The target is a bacterial tRNA-specific adenosine deaminase, and the binder is a 78-residue minibinder.

Target sequence: MIFSEEKINNYMDLALDEAKKAGERKEVPIGCIIVDNQTGEVISVGSNEREETQNAIKHAEIIAIEAACAKVGSWRLEHTSLFVTLEPCPMCAGAIINSRIEEVIFGASDPKAGSVGSINNLLAETRYNHQPEVLSGIKEQEAGDLLRNFFREIRRKK

Starting binder sequence: GRNYTREEMDEFADEFADRMEEWIERATEEALEEAEAEYEEYMEDLRAYDGPGAADVYENNSLEAALYLQELERRVAQ

In silico complex, binder last:
């Protein structure tokens, strides 16, 4: 891994902060940040926007990748690390491959849609043009708690 | 087919979440076996629901339930 364990945990806390913002907007609380591997600076942030935009592809990862590409002026994110609070779905795993992101760090596993170890592992498929390094389970309990609490909150018990 | 209302599905989700929290607190192999059996039955209810908001209910509630079971699995393995 490019970053120390301490930095990895701190970056995931920032992704969790973005997830909490999505929850405040009544979006499923998933957050993402993209970090420049050479400077350690956060290039972009993203959080789930599906309900706000009525657009099925507006996942945290997609928003962060689009913003990072705009900031660097390139479709290539070769020297970056992506931190996301929930295991990427198939769409986002494809976007990560296409953008050449160097490392992917995620929090909770997604048993229903996860494509980086749960349903399958698209990031480990050698027939694709790119395979990022992957680290899972960072702040896993906090990420899972945030999601479970959100689902309970939106139902609000009588 | 089952003809649950949206309100009934919300109640099932809350009841399942409450029972999962109790199982997680116990953190035993027996709790896991009980939870797995109820999880499968709950997933059948989610898949069968075709009322208001069915796609959203399935997507959200199945992820929630799976995350609870995953937490219990982690606790039992410790």
């Amino acid at each position: 891994m490019i970053f120390s364990e301490e930095k990895i945990n701190n970056y995931m806390d920032l992704a969790l902060d973005e997830a909490k913002k999505a929850g405040e907007r009544k979006e499923v609380p998933i957050g993402c940040i993209i970090v420049d591997n050479q400077t350690g600076e956060v290039i972009s942030v993203g959080s789930n926007e599906r309900e706000e935009t009525q657009n099925a592809i507006k996942h945290a990862e997609i928003i962060a990748i689009e913003a990072a590409c705009a900031k660097v002026g390139s479709w290539r994110l070769e020297h970056t690390s992506l931190f996301v609070t929930l295991e990427p779905c198939p769409m986002c795993a494809g976007a990560i491959i296409n953008s050449r992101i160097e490392e992917v760090i995620f929090g909770a596993s997604d048993p229903k849609a996860g494509s980086v170890g749960s349903i399958n592992n698209l990031l480990a498929e050698t027939r694709y043009n790119h395979q990022p390094e992957v680290l899972s389970g960072i702040k896993e309990q906090e990420a899972g708690d945030l999601l479970r609490n959100f689902f309970r909150e939106i139902r609000r018990k009588k | 087919g089952r003809n649950y209302t949206r309100e009934e599905m919300d109640e099932f989700a809350d009841e399942f979440a409450d029972r999962m929290e109790e199982w997680i607190e116990r953190a035993t192999e027996e709790a896991l076996e009980e939870a797995e059996a109820e999880y499968e039955e709950y997933m059948e209810d989610l898949r069968a629901y075709d009322g208001p908001g069915a796609a959203d209910v399935y997507e959200n509630n199945s992820l929630e339930a799976a995350l609870y079971l995953q937490e219990l699995e982690r606790r039992v393995a410790q």

Everything reported here, from the structures to which mutant binds better, was computed from predicted models; nothing was measured at the bench.

The first mutant carried A27P, a substitution in the loop that follows the binder's first helix. Set against the starting design, its predicted binding to the target was plainly superior, so P27 was carried forward. Neither A27 nor P27 held a steady contact with the target. Elsewhere, the binder's E71 now packed on the target's R148, and R74 gained a hydrogen bond to Q141. Proline stiffens a backbone, so a steadier loop may have helped, though the contacts cannot prove it.

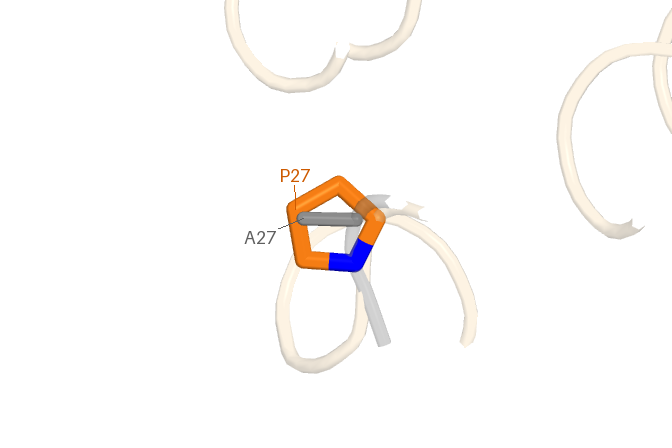
A27P in close-up, with the old side chain in gray and the new one in orange; target residues would be blue, but none is close enough to be drawn. In every panel, a dashed line is a polar contact in that particular model; a bond that most other predictions lack is treated as absent in the text.

Next came A13I, on the binder's first helix. Following this substitution, predicted binding to the target was greatly reduced, and the incumbent stayed. A13 packed on the target's R155, and so did I13. Around it, though, D10 lost its packing on R155, while A17 and D18 lost their contacts with R152. New polar contacts from D14, S62 and Y68 did not make up for this in the prediction. The bulkier side chain probably crowded a close-fitting stretch of helix.

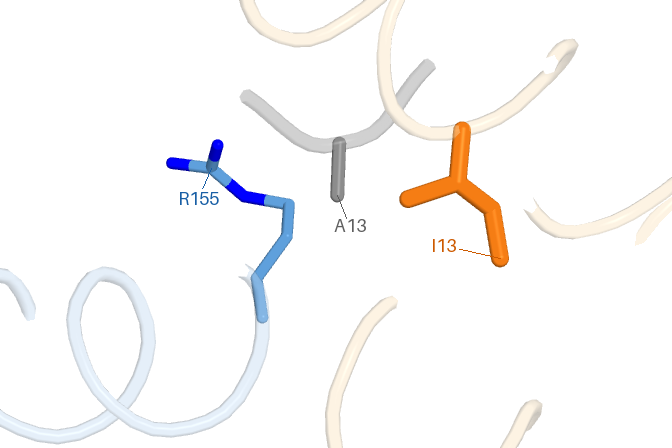
A13I in close-up, beside R155 of the target.

Q70L swapped a polar side chain for a greasy one on the binder's third helix. When it was introduced into the incumbent, predicted binding held steady, and Q70 was kept. Q70 had rested against the target's S109 and P111; L70 kept only P111. Leucine suits proline but offers a serine no hydrogen bond, so gain and loss may roughly have cancelled.

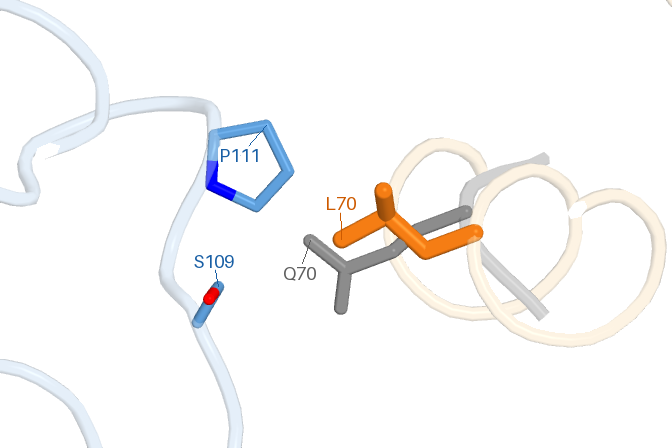
Q70L in close-up, near S109 and P111 of the target.

L63F enlarged a hydrophobic residue on the same helix. The change seemed to help, with plainly better predicted binding, and F63 joined P27 in the incumbent. L63 had packed on the target's K112 and F151; F63 touched those two and also reached L86 and L147. D14 gained a salt bridge with R152, and the side chain of Q70 a hydrogen bond to the backbone of S109, while S62 lost its contact with K112. The likeliest reason is size: a broad aromatic ring covers more of a largely hydrophobic patch.

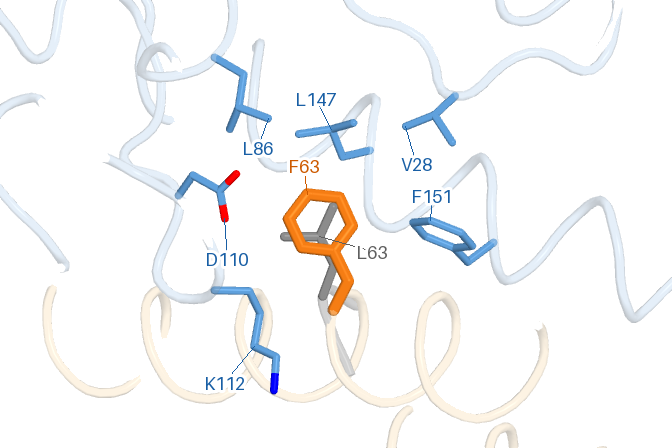
L63F in close-up, among V28, L86, D110, K112, L147 and F151 of the target.

One position along, E64W put a large aromatic in place of an acid. The verdict on this mutant was detrimental, with predicted binding plainly weaker. E64 had packed on the target's F151 and formed a salt bridge with R155. W64 still packed on both residues, but without the charge pairing, and D10, A13 and D14 lost contacts with the target's arginines. Tryptophan cannot replace a negative charge beside arginine, which may be why the extra surface did not pay.

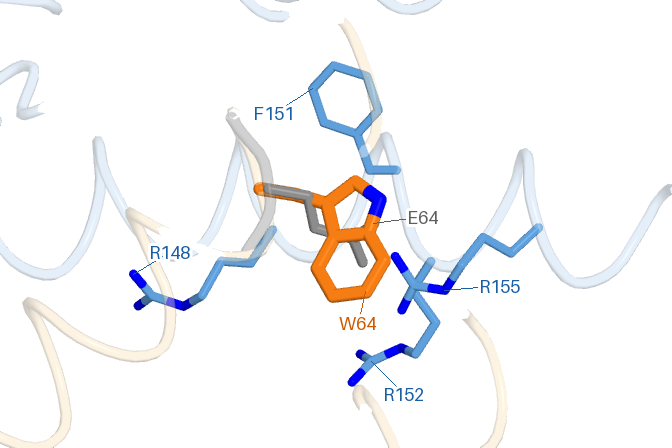
E64W in close-up, surrounded by R148, F151, R152 and R155 of the target.

A13L returned to the first helix. Against the incumbent, this mutant's predicted binding was inferior, by a plain margin. L13 still packed on the target's R155, as A13 had, but the nearby salt bridge from D14 to R152 was gone. As with isoleucine at this position, the added bulk seems to have brought no new partner while disturbing its neighbors.

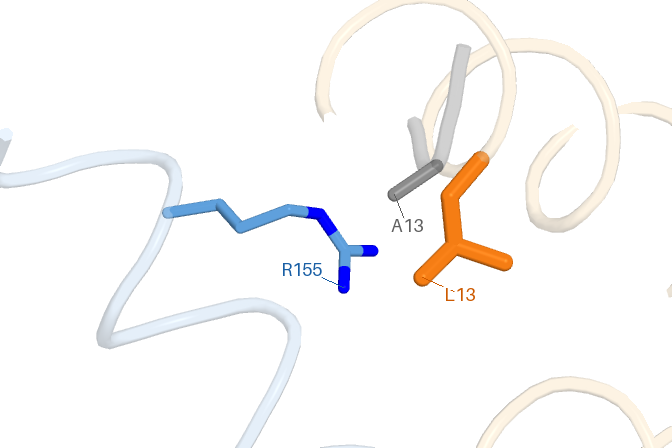
A13L in close-up, beside R155 of the target.

L67T replaced a hydrophobic residue in the middle of the third helix with a smaller, more polar one. Following the substitution, predicted binding was plainly reduced. L67 had packed on the target's L147 and R148, whereas T67 made only faint contact with P111 and R148. The contacts of D14 and A17 with R152 also disappeared, as did Q70's hydrogen bond to S109. Threonine is probably too small and too polar to fill leucine's place against L147.

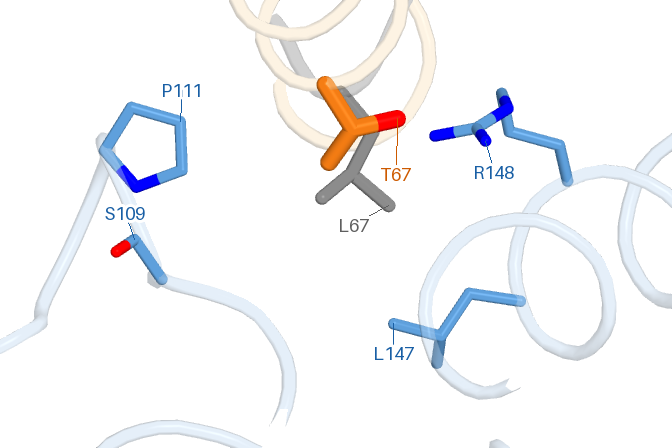
L67T in close-up, near S109, P111, L147 and R148 of the target.

In E71L, an acid near the end of the third helix became leucine. With it in the incumbent, predicted binding held steady, and E71 was retained. E71 had packed on the target's R148; L71 only grazed R148 and Q141. Nearby, R74 gave up its hydrogen bond to Q141 but gained one to S109 and a salt bridge with E140. That reshuffling may have offset the weaker contact at position 71.

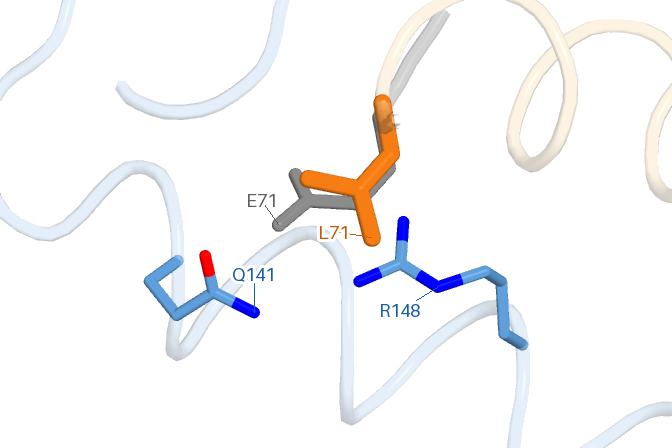
E71L in close-up, near Q141 and R148 of the target.

E21D kept the negative charge on the first helix but shortened the side chain. It seemed to do nothing to predicted binding, so the incumbent was unchanged. Both E21 and D21 formed a salt bridge with the target's R152. D14 lost its own bridge to that arginine, while A17 exchanged packing for a hydrogen bond from its backbone. Keeping the charge was apparently enough here.

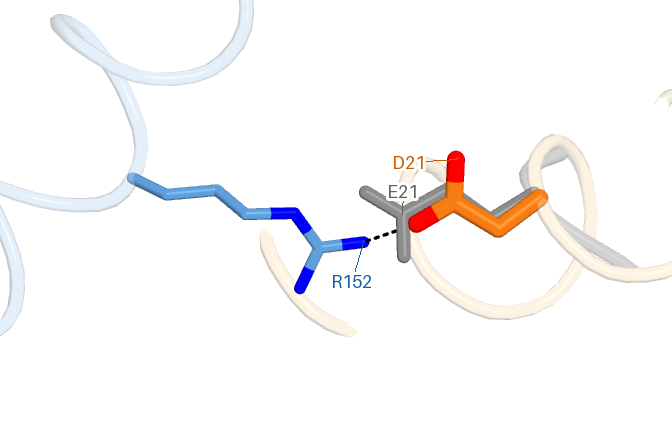
E21D in close-up, facing R152 of the target.

A13F placed an aromatic ring where alanine had been. The verdict was strongly detrimental: predicted binding fell by a large margin. F13 packed on the target's R155, just as A13 did, but D10 lost its contact with R155, and D14 and A17 lost theirs with R152. An aromatic ring can sit well against arginine, yet here its size appears to have cost more than it gave.

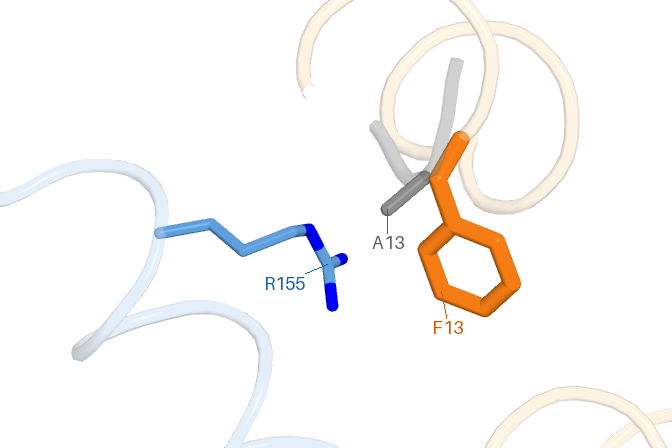
A13F in close-up, beside R155 of the target.

E64N traded the acid for a neutral polar side chain. Set against the incumbent, its predicted binding was plainly inferior. N64 kept the packing on the target's F151 but lost the salt bridge with R155, and D14 and A17 let go of R152. Asparagine carries no charge, so it could not pair with R155 as glutamate had, a probable part of the loss.

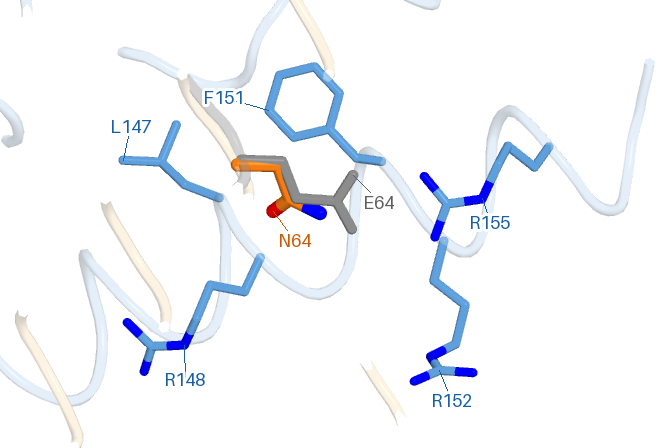
E64N in close-up, surrounded by L147, R148, F151, R152 and R155 of the target.

A66M lengthened a small residue on the third helix. Following the change, predicted binding was essentially unaltered, and A66 stayed. Both A66 and M66 packed on the target's P111 and K112. E59 switched its salt bridge from R50 to K112, D14 lost its bridge to R152, and F63 exchanged L86 for D110. Methionine is flexible, which may be how it fitted without a clear penalty.

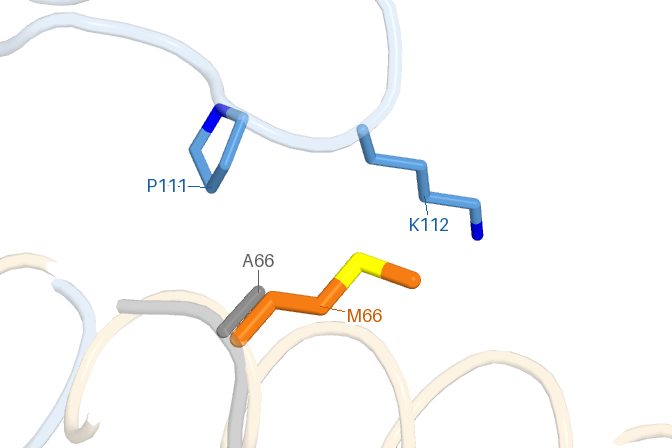
A66M in close-up, against P111 and K112 of the target.

R75L removed a positive charge near the end of the third helix. When it entered the incumbent, predicted binding held steady. R75 had barely reached the target's Q141, and L75 had no steady contact at all. R74 lost its hydrogen bond to Q141 too, with no visible cost. A residue that contributes so little contact probably has little to lose.

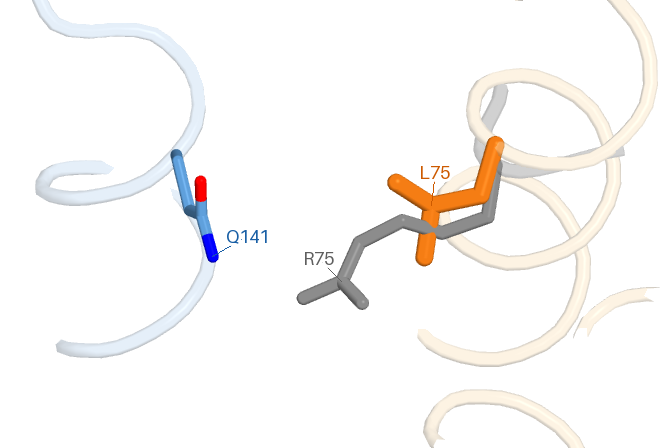
R75L in close-up, near Q141 of the target.

A13W brought in the largest side chain of all. The change seemed to hurt badly, with predicted binding far below the incumbent's. W13 still packed on the target's R155, but D10 lost its packing there, and D14 lost its salt bridges with both R152 and R155. The inference is again one of crowding, here at the expense of charge pairing.

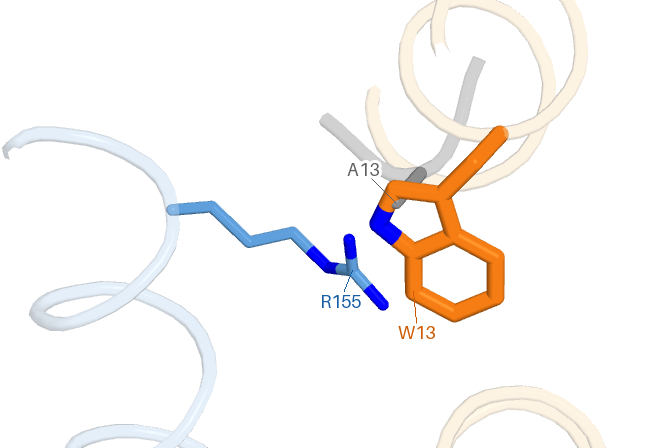
A13W in close-up, beside R155 of the target.

A66I gave position 66 a branched hydrophobic side chain. The verdict was detrimental, with plainly weaker predicted binding. I66 packed on the target's P111 and K112, as alanine and methionine had. However, F63 lost its contact with L147, and D14 its bridge to R152. Isoleucine is stiffer than methionine, so it may have fitted less easily, but the contacts do not settle the matter.

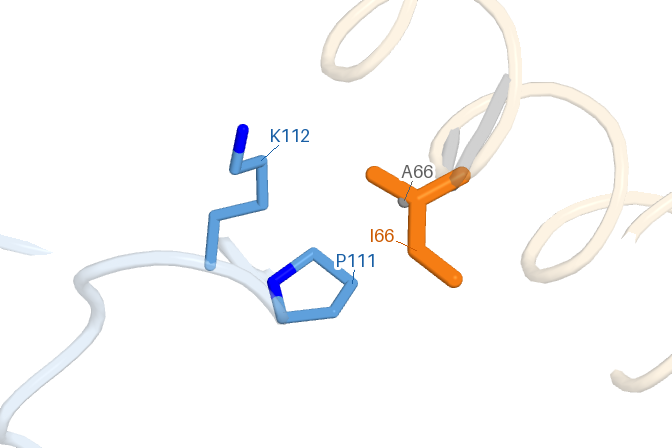
A66I in close-up, against P111 and K112 of the target.

R75Y offered the target an aromatic side chain with a polar tip. Against the incumbent, its predicted binding was indistinguishable. Y75 gained a hydrogen bond to Q141, where R75 had made only slight contact. E71 picked up a hydrogen bond to Q141 and a salt bridge with R148, but also sat near the like-charged D145, and D14 lost R152. These mixed changes may have balanced out.

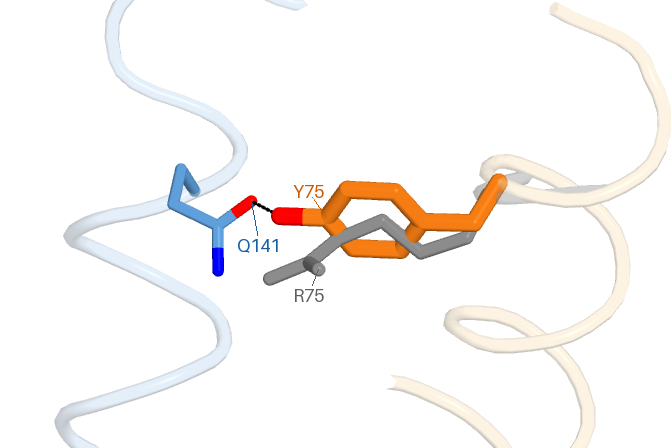
R75Y in close-up, near Q141 of the target.

E59K reversed a charge at the start of the third helix's contact surface. Following it, predicted binding was unaltered, and E59 was kept. E59 had formed a salt bridge with the target's R50, while K59 set one positive charge near another. That should be unfavorable, yet no penalty appeared, and the contacts do not explain why. Perhaps this pairing adds little.

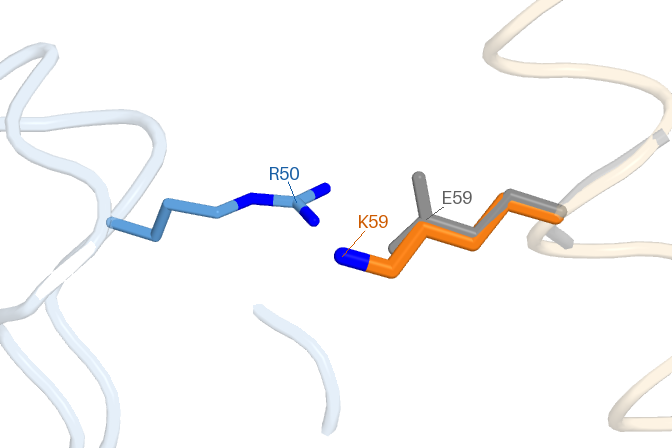
E59K in close-up, facing R50 of the target.

E64D shortened the acid while keeping its charge. With D64 in the incumbent, predicted binding declined plainly. D64 retained both the packing on the target's F151 and the salt bridge with R155, but D14 and A17 lost their contacts with R152. Charge alone was evidently not sufficient; glutamate's extra length may suit this spot better.

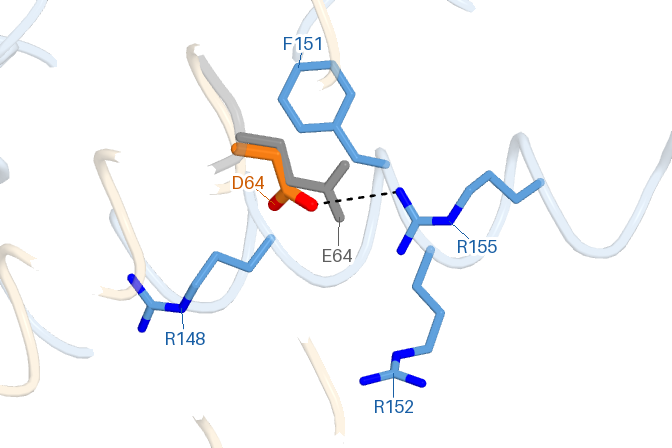
E64D in close-up, surrounded by R148, F151, R152 and R155 of the target.

D18P put a proline within the first helix. The change seemed to hurt severely, and predicted binding dropped by a large margin. D18 had formed a salt bridge with the target's R152; P18 had no steady contact. D10 and D14 lost their packing on R155, and D14 its bridge to R152. Proline commonly disrupts helices and carries no charge, so both effects probably contributed.

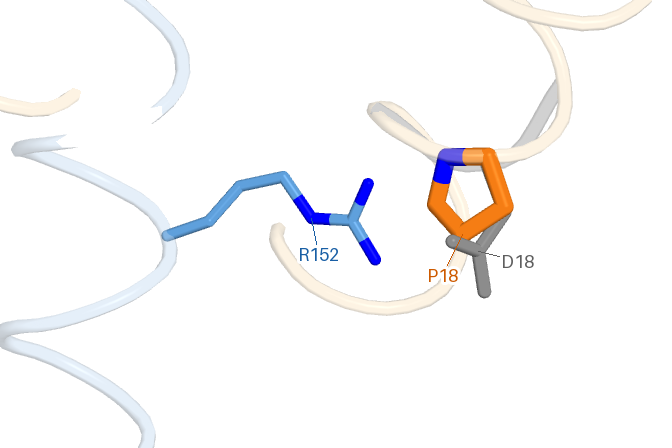
D18P in close-up, near R152 of the target.

The best design was therefore the incumbent carrying A27P + L63F, predicted to bind far better than the starting design.

Final binder sequence: GRNYTREEMDEFADEFADRMEEWIERPTEEALEEAEAEYEEYMEDLRAYDGPGAADVYENNSFEAALYLQELERRVAQ

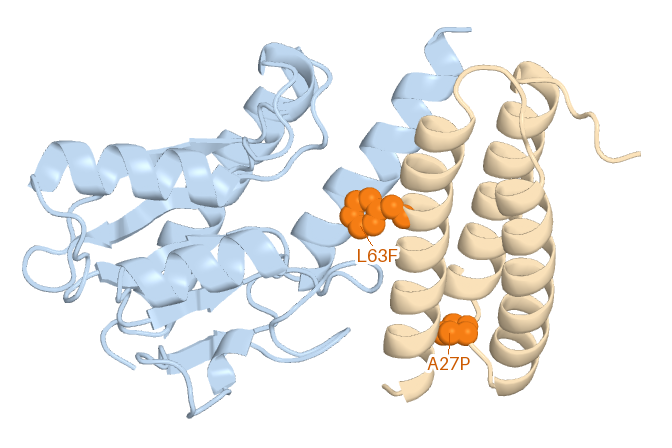
The whole final complex, with the target in pale blue, the binder in pale orange and the substituted side chains, P27 and F63, as orange spheres.

What this target seems to want is a binder with two helical faces, one acidic and one mainly hydrophobic. On the first helix, the predictions favor acids facing the target's R152 and R155, with small residues between them. Position 13 should stay alanine: isoleucine, leucine, phenylalanine and tryptophan all kept the contact with R155 and all weakened predicted binding. Position 18 should not be proline, while at position 21 either acid served. D14's bridge to R152 vanished in neutral mutants as well as poor ones, so its loss alone is no reliable warning.

On the third helix, a broad aromatic at position 63 is favored against L86, K112, L147 and F151, and leucine is favored over threonine at 67. Position 64 calls for glutamate, since tryptophan, asparagine and even aspartate fell short. Position 66 accepted alanine or methionine but not isoleucine. Positions 59, 70, 71 and 75 tolerated the changes tried, which leaves them free for other design needs. Finally, the gain from proline at 27 suggests that a loop away from the interface can matter too, although its contacts leave the reason open.